A tyrosine on a helix of the target, a RelE/ParE family toxin of a type II toxin-antitoxin system from Macrococcus bohemicus, was the landmark of this site: all three binding loops of the starting nanobody met at its side chain. The structures described here, and every gain, loss or tie in binding, were calculated rather than measured.

Target sequence: MLYRITYSELAKQEIENIFNYIVYDLKNVKAAIDLRNNINRKFKSLKQFPYAYPIYKTQKDLEEEYRILVVNNYLLFYIVDDANKKISIERVIYRRKKLD

Starting nanobody: QVQLVESGGGLVQAGGTLKLSCAASGSLSRLVTVAWYRQAPGKQRELVASITIKGDTNYADSVKGRFTISKDNAENTLYLRMNSLKPEDTAVYYCKAKRAGFLGDYDYWGQGTQVTVSS

This is the structural model for those sequences.
Amino acid sequence: MLYRITYSELAKQEIENIFNYIVYDLKNVKAAIDLRNNINRKFKSLKQFPYAYPIYKTQKDLEEEYRILVVNNYLLFYIVDDANKKISIERVIYRRKKLD
Amino acid sequence: QVQLVESGGGLVQAGGTLKLSCAASGSLSRLVTVAWYRQAPGKQRELVASITIKGDTNYADSVKGRFTISKDNAENTLYLRMNSLKPEDTAVYYCKAKRAGFLGDYDYWGQGTQVTVSS
């Protein structure tokens, strides 16, 4: 069973902004393409095994159970909607420190 | 959206020179690659020359030393200077641009300009 991947509007903006920064501001097309390929490779596995990655542990009271997929220095926060066989990417955040 | 319009094609005798232009409606600085392709009758479209966002150029072996690709970001125009033209260079020449995005790449094509090289 393959789950569908969707993006929140915020996650769409975040991931496009990251990609555009690498391509157009840093002029490093190879790094941007490598990041896209790495994320897509992880998404291929995630669509088969949506619970493969750890639950995001936080002291905040969250309404949803977020999971974290780490790719390079980026954290992709996602939620699994099992009833609709859907994975929703909610945030894409650059990580400079390992203390999150 | 990017619109591309080629000009400068025509009929020229072998050994002659032509300069093709491709005017872009959008900024060339937002494109990861701009290129010239050509398609001769009965053949598949082939890459002639390209320039990347970093300015790196690439040429098909059949045109190396004869053709020069360049761009003018201020004028949003891509050029192809073609020297020592041969009848084998006869084709419709197309301008192509690529914009890269995380959720998808976009390719933009012009409608083409005919180059005919008489023997």

Numbering runs sequentially along each chain and follows no antibody scheme. The tyrosine was target Y24. Nanobody R30 and V32 in CDR1 and I53 in CDR2 lay against it, while the backbones of R30 and of A100 in CDR3 formed hydrogen bonds with it. The rest of CDR3 reached toward a hydrophobic patch around target I15, F19 and I39, bordered by the charged E16 and R36. Each trial made one swap in the parent, meaning the best design up to that point, and was compared with it.

## Trial 1: F102L

Nanobody F102, in CDR3, packed against target I15, F19, R36 and I39, and its backbone formed a hydrogen bond with E16. With leucine in its place, predicted affinity decreased. The variant could not be placed reliably on the target, so its contacts were unknown. A shorter, forked side chain may have fitted the patch less well than the flat ring.

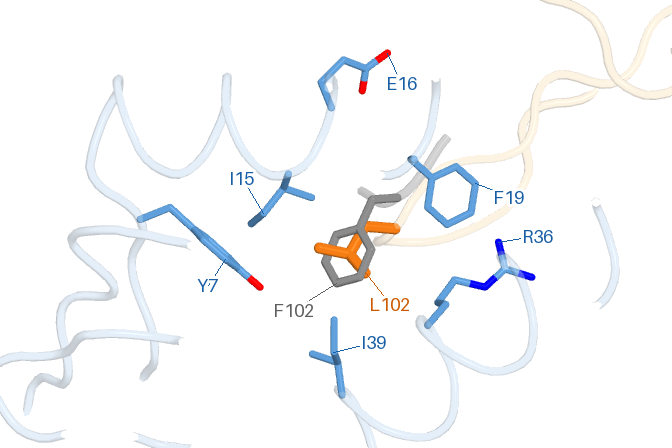
F102L beside target Y7, I15, E16, F19, R36 and I39, with the old side chain in gray, the new one in orange and target residues in blue. Here and below, any dashes link polar atoms that lie close in one sampled model; the description keeps to bonds found in a majority of the models.

## Trial 2: D105N

Further along CDR3, D105 formed a salt bridge with target R36. Asparagine, similar in shape but uncharged, was predicted to diminish binding, and the swap was dropped. No dependable model of the complex emerged, but the loss of the charge pairing was the likeliest cause.

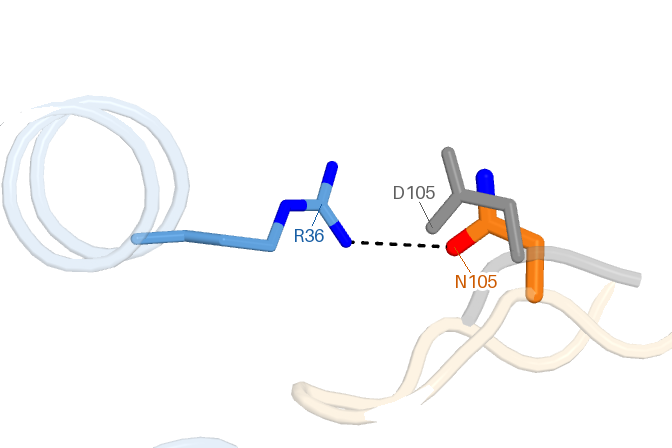
D105N with target R36.

## Trial 3: L31E

L31, in the nanobody's CDR1, only grazed target Y24. Changing it to glutamate decreased predicted affinity, and the starting design remained the parent. The binding arrangement was left uncertain. A negative charge may have been unwelcome beside the aromatic ring and the neighboring target D25.

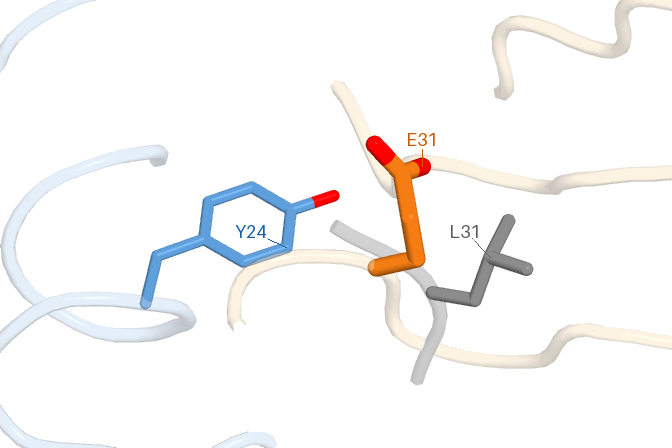
L31E with target Y24.

## Trial 4: R99I

Nanobody R99, in CDR3, made only marginal contact with target Y24. Isoleucine here was predicted to diminish binding and was not kept. No trustworthy complex was available to explain this, though a stiff, branched, nonpolar residue may have been a poor substitute for a flexible polar one.

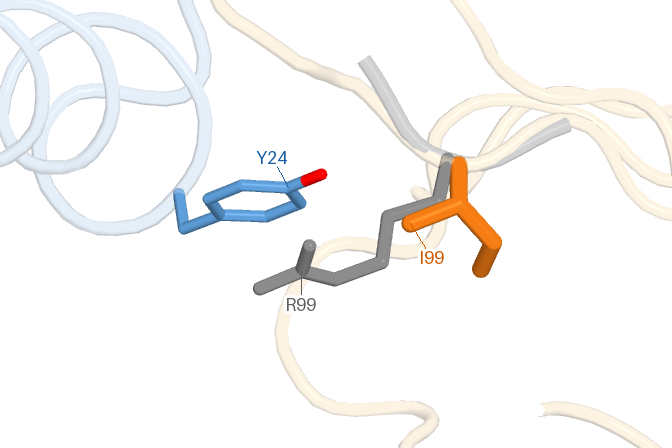
R99I with target Y24, the variant laid onto the earlier design's pose.

## Trial 5: V32A

V32, in CDR1, rested against target Y24 and V29, and this swap trimmed it to alanine. Predicted affinity increased, making V32A part of the parent.

The alanine merely brushed target V23 and Y24, and nanobody R30 lost its backbone hydrogen bond to Y24. These losses did not explain the gain. One possibility is that the smaller side chain let the loops settle more comfortably around the tyrosine.

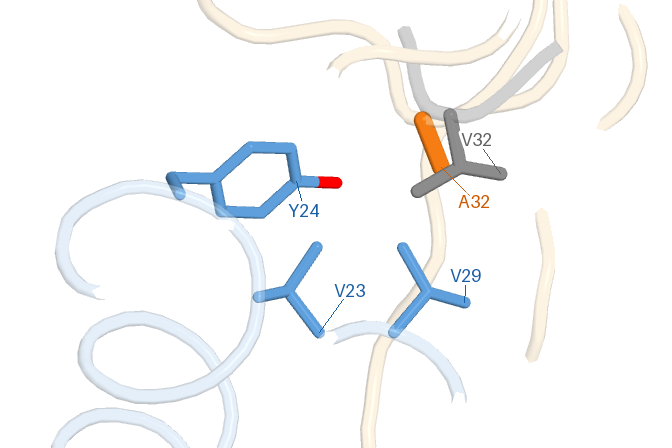
V32A among target V23, Y24 and V29.

## Trial 6: L31F

Nanobody L31, still at the fringe of target Y24, was exchanged for phenylalanine. The swap was predicted to boost binding greatly and was carried forward alongside V32A.

The new ring had little more to do with Y24 than leucine had, but nanobody R99 now packed against the tyrosine. The benefit may therefore have been indirect, with phenylalanine supporting the arrangement of CDR1 and CDR3. An uncharged side chain of suitable shape could do this where glutamate apparently could not.

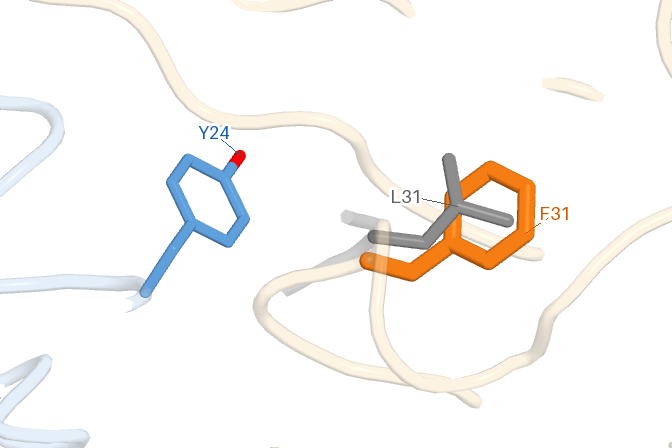
L31F with target Y24.

## Trial 7: R99F

With nanobody R99 now lying against target Y24, phenylalanine was tried in its place. Predicted affinity decreased, so arginine stayed. F99 also packed on Y24, leaving no obvious explanation in the contacts. Taken with R99I, the result suggested that a hydrophobic side chain was a poor match for this position.

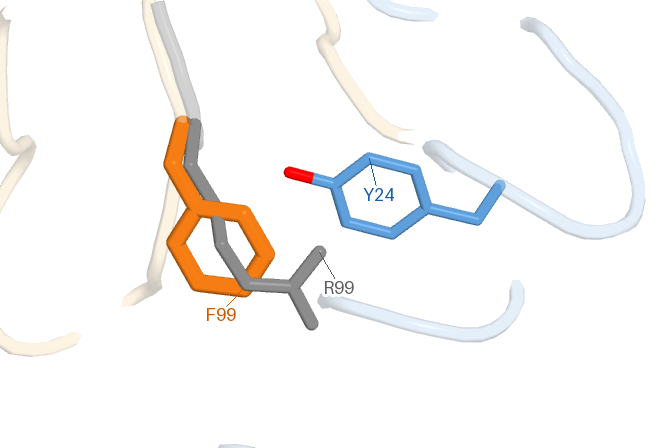
R99F with target Y24.

## Trial 8: I53L

In the parent, I53 of CDR2 sat against target Y24 and the loop residue K27. Its isomer leucine was predicted to diminish binding and was set aside.

L53 kept Y24 but exchanged K27 for V23. Meanwhile, nanobody R30 gained packing on Y24 and a salt bridge with target D25, evidently without making up the difference. Isoleucine branches closer to the backbone, which may have suited the space between Y24 and K27.

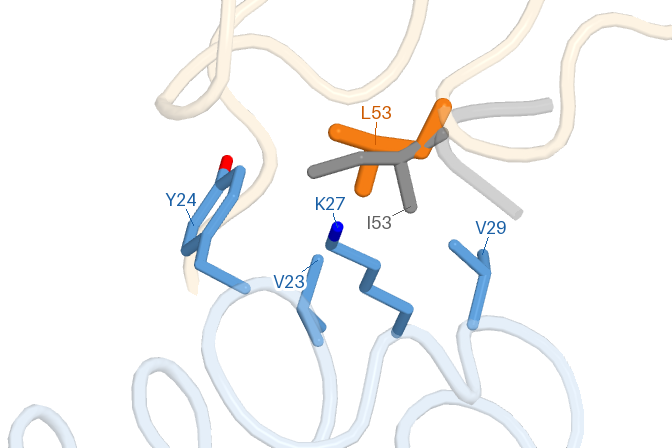
I53L among target V23, Y24, K27 and V29.

## Trial 9: F102A

This swap removed the ring of nanobody F102, which lay against target I15, F19, R36 and I39. Predicted affinity decreased, and the parent was unchanged.

A102 touched I15, E16 and F19 and kept the backbone hydrogen bond to E16, but it fell short of R36 and I39. Its nanobody neighbor L103 also lost both its packing and its hydrogen bond with E16. The ring had probably both filled the patch and steadied the adjacent loop.

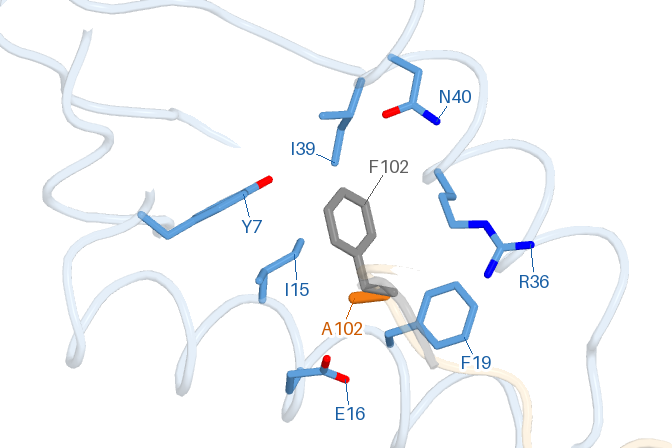
F102A with target Y7, I15, E16, F19, R36, I39 and N40.

## Trial 10: F102R

Arginine was next to replace nanobody F102 on the patch formed by target I15, F19, R36 and I39. A large decrease in predicted affinity ruled it out. The complex could not be modelled with confidence. Arginine had ample length, but it would presumably have brought a positive charge into hydrophobic surroundings, close to the like charge of R36.

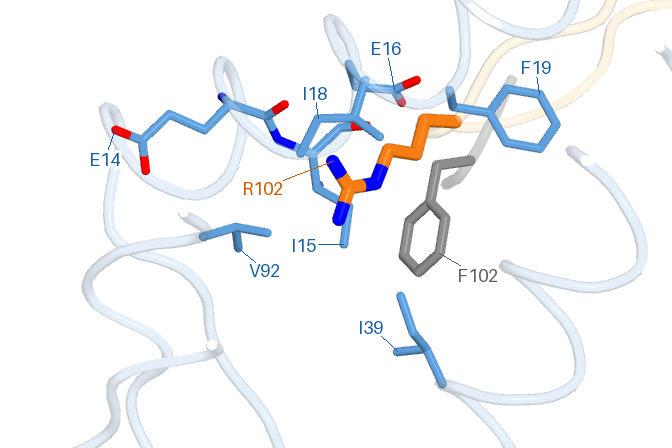
F102R laid onto the earlier design's pose, with target E14, I15, E16, I18, F19, I39 and V92.

## Trial 11: F31W

Nanobody F31, which only skimmed target Y24, was enlarged to tryptophan. This was predicted to diminish binding sharply, and phenylalanine was retained. No convincing placement was found for the variant. If position 31 did support the loops, the double ring may have been too bulky for the space, so aromatic character alone was not enough.

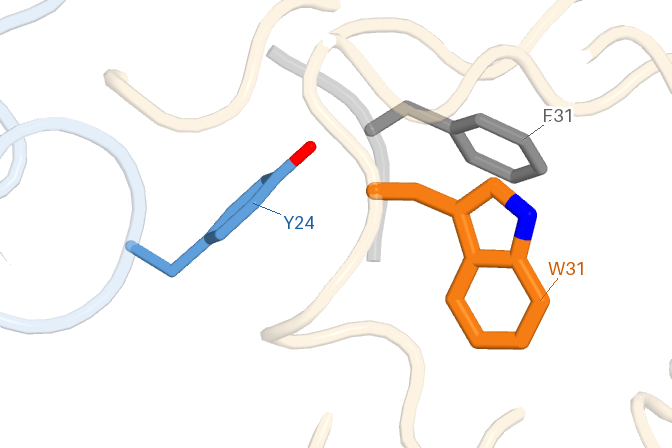
F31W with target Y24.

## Trial 12: F102M

Methionine offered a flexible, unbranched alternative to nanobody F102 against target I15, F19, R36 and I39. Predicted affinity stayed about level, and the parent was kept.

M102 reached the same target side chains, although the backbone hydrogen bonds from positions 102 and 103 to E16 were lost. A ring thus appeared dispensable if a nonpolar chain could span the patch. Methionine may have adapted to it in a way that the forked leucine could not.

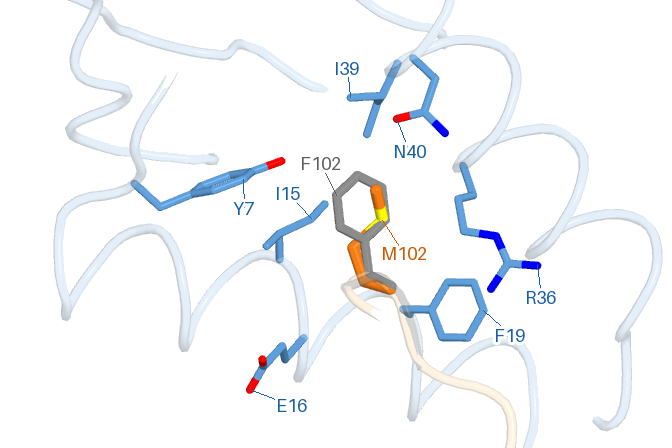
F102M with target Y7, I15, E16, F19, R36, I39 and N40.

## Trial 13: L103V

L103, in CDR3, packed against target Y7, on a strand, and the helical K12 and E16, with a backbone hydrogen bond to E16 as well. Shortening it to valine decreased predicted affinity, so leucine remained.

V103 retained only a glancing contact with E16, and nanobody R99 no longer packed on target Y24. Leucine's extra length was probably needed to reach the Y7 ring and the hydrocarbon stem of K12.

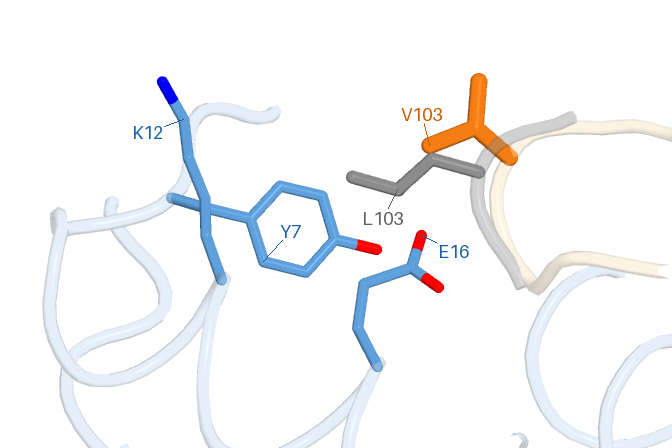
L103V with target Y7, K12 and E16.

## Trial 14: I53M

Nanobody I53, against target Y24 and K27, was changed to methionine. Predicted affinity decreased steeply, and the swap was discarded. The variant's position on the target was too uncertain for contacts to be read. Since leucine had also fared worse, this spot seemed to depend on the compact shape of isoleucine as well as on hydrophobicity.

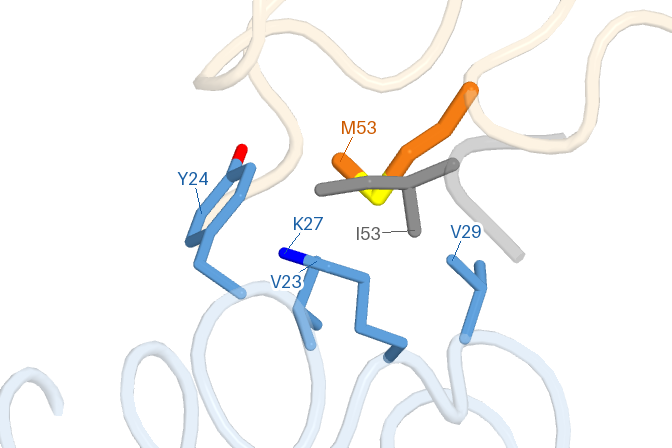
I53M among target V23, Y24, K27 and V29.

## Trial 15: F102P

Proline replaced nanobody F102, whose ring met target I15, F19, R36 and I39 and whose backbone bonded to E16. The change was predicted to diminish binding severely and went no further. It yielded no credible complex. Proline is short, lacks a backbone NH and restricts the chain, so it may have both vacated the patch and distorted CDR3.

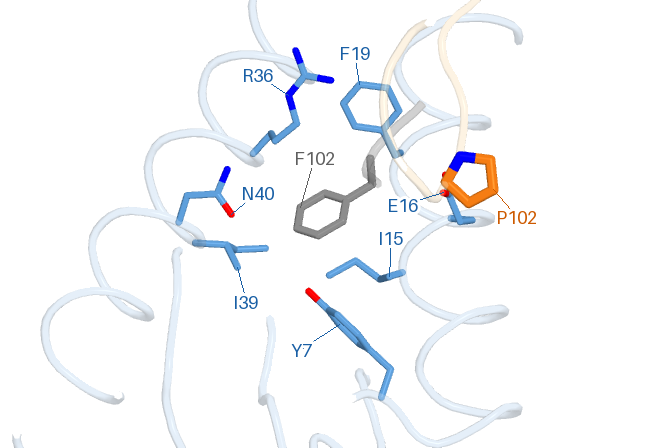
F102P laid onto the earlier design's pose, with target Y7, I15, E16, F19, R36, I39 and N40.

## Trial 16: F102W

Tryptophan put a larger ring where nanobody F102 touched target I15, F19, R36 and I39. Predicted affinity was essentially unchanged, and phenylalanine stayed in the parent.

W102 covered the same residues, added packing on E16 and formed a hydrogen bond with target Y7. However, positions 102 and 103 lost their backbone hydrogen bonds to E16, and nanobody L103 came away from Y7 and K12. The bigger ring seemed to gain about as much as it cost its neighbor.

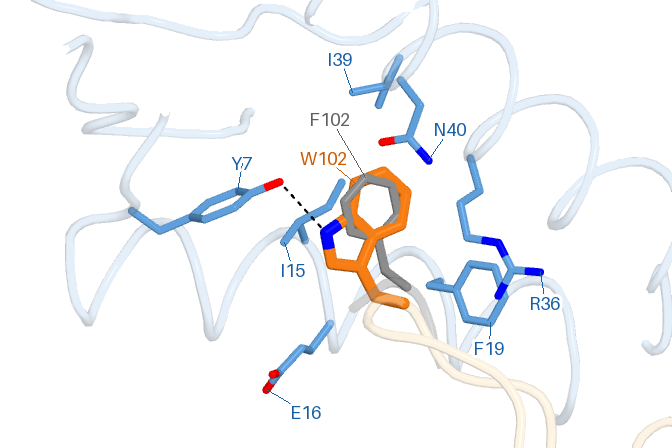
F102W with target Y7, I15, E16, F19, R36, I39 and N40.

## Trial 17: F102L

Leucine was tried again at nanobody F102, which still lay on target I15, F19, R36 and I39, now in a parent carrying L31F and V32A. This time the decrease in predicted affinity was large, and the swap was again rejected. Once more there was no reliable complex. Even alanine had kept a defined placement, so leucine's difficulty may have lain in its branching as much as its reach.

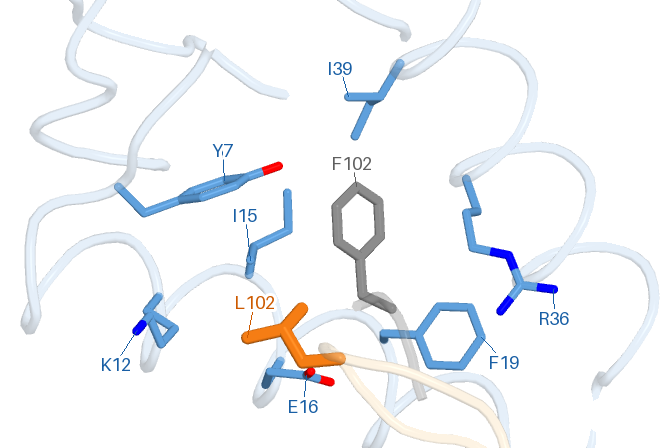
F102L laid onto the earlier design's pose, with target Y7, K12, I15, E16, F19, R36 and I39.

## Trial 18: R99Q

Nanobody R99, packed against target Y24, was swapped for glutamine. Predicted affinity hardly moved, and arginine was left in place. Q99 made only faint contact with Y24, so neither close packing nor a positive charge seemed essential. What glutamine shared with arginine, and isoleucine and phenylalanine lacked, was a flexible chain with a polar tip.

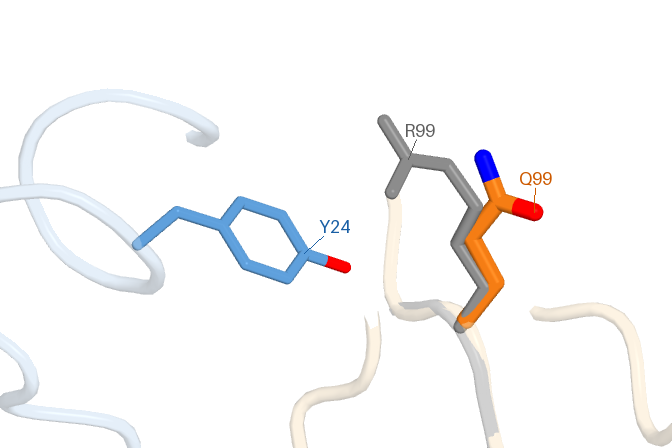
R99Q with target Y24.

## Trial 19: A100L

A100, in CDR3, touched target F19 and made a backbone hydrogen bond to Y24. Extending it to leucine was predicted to boost binding, and the swap was adopted.

L100 preserved both interactions and also reached target I33, probably filling hydrophobic space that alanine had left open. Nanobody R30 gained packing on Y24 and a salt bridge with target D25, while R99 lost its packing on Y24. The gain may have reflected this rearrangement as well as the added contact.

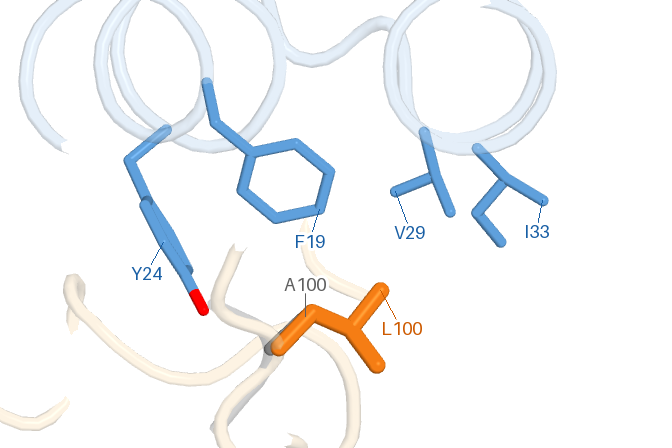
A100L among target F19, Y24, V29 and I33.

## What the target asks of a binder

The best design combined L31F, V32A and A100L. Its interface was modelled with confidence, and its predicted affinity was far higher than that of the starting nanobody.

Final nanobody: QVQLVESGGGLVQAGGTLKLSCAASGSLSRFATVAWYRQAPGKQRELVASITIKGDTNYADSVKGRFTISKDNAENTLYLRMNSLKPEDTAVYYCKAKRLGFLGDYDYWGQGTQVTVSS

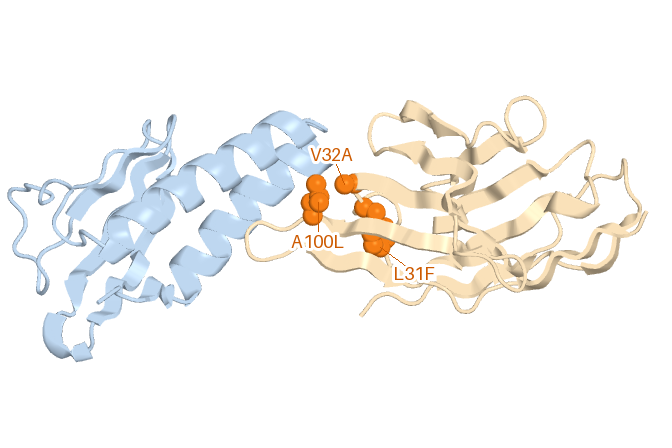
The whole final complex, with the target in pale blue, the nanobody in pale orange and the side chains that differ from the start as orange spheres.

The predictions favored a CDR3 that laid hydrophobic side chains across the target's helices. Nanobody position 102 called for an uncharged side chain able to span target I15, F19, R36 and I39: phenylalanine served, with methionine and tryptophan about equal. Leucine was favored at 100, against target F19 and I33, and at 103, against Y7, K12 and E16. Aspartate at 105 paired with target R36, while the backbones of nanobody residues 100 to 103 made hydrogen bonds to Y24, R36 and E16.

Around target Y24, the predictions favored particular shapes: isoleucine at nanobody position 53, phenylalanine at 31 and the small alanine at 32, although the last two hardly touched the target. Position 99 suited a flexible polar residue, either arginine or glutamine. Nanobody R30, paired with target D25, and K54, against K27, completed the interface but were never varied.

The choices predicted to diminish binding, and so to avoid, were leucine, alanine, proline or arginine at nanobody position 102, valine at 103, asparagine at 105, isoleucine or phenylalanine at 99, leucine or methionine at 53, and glutamate or tryptophan at 31.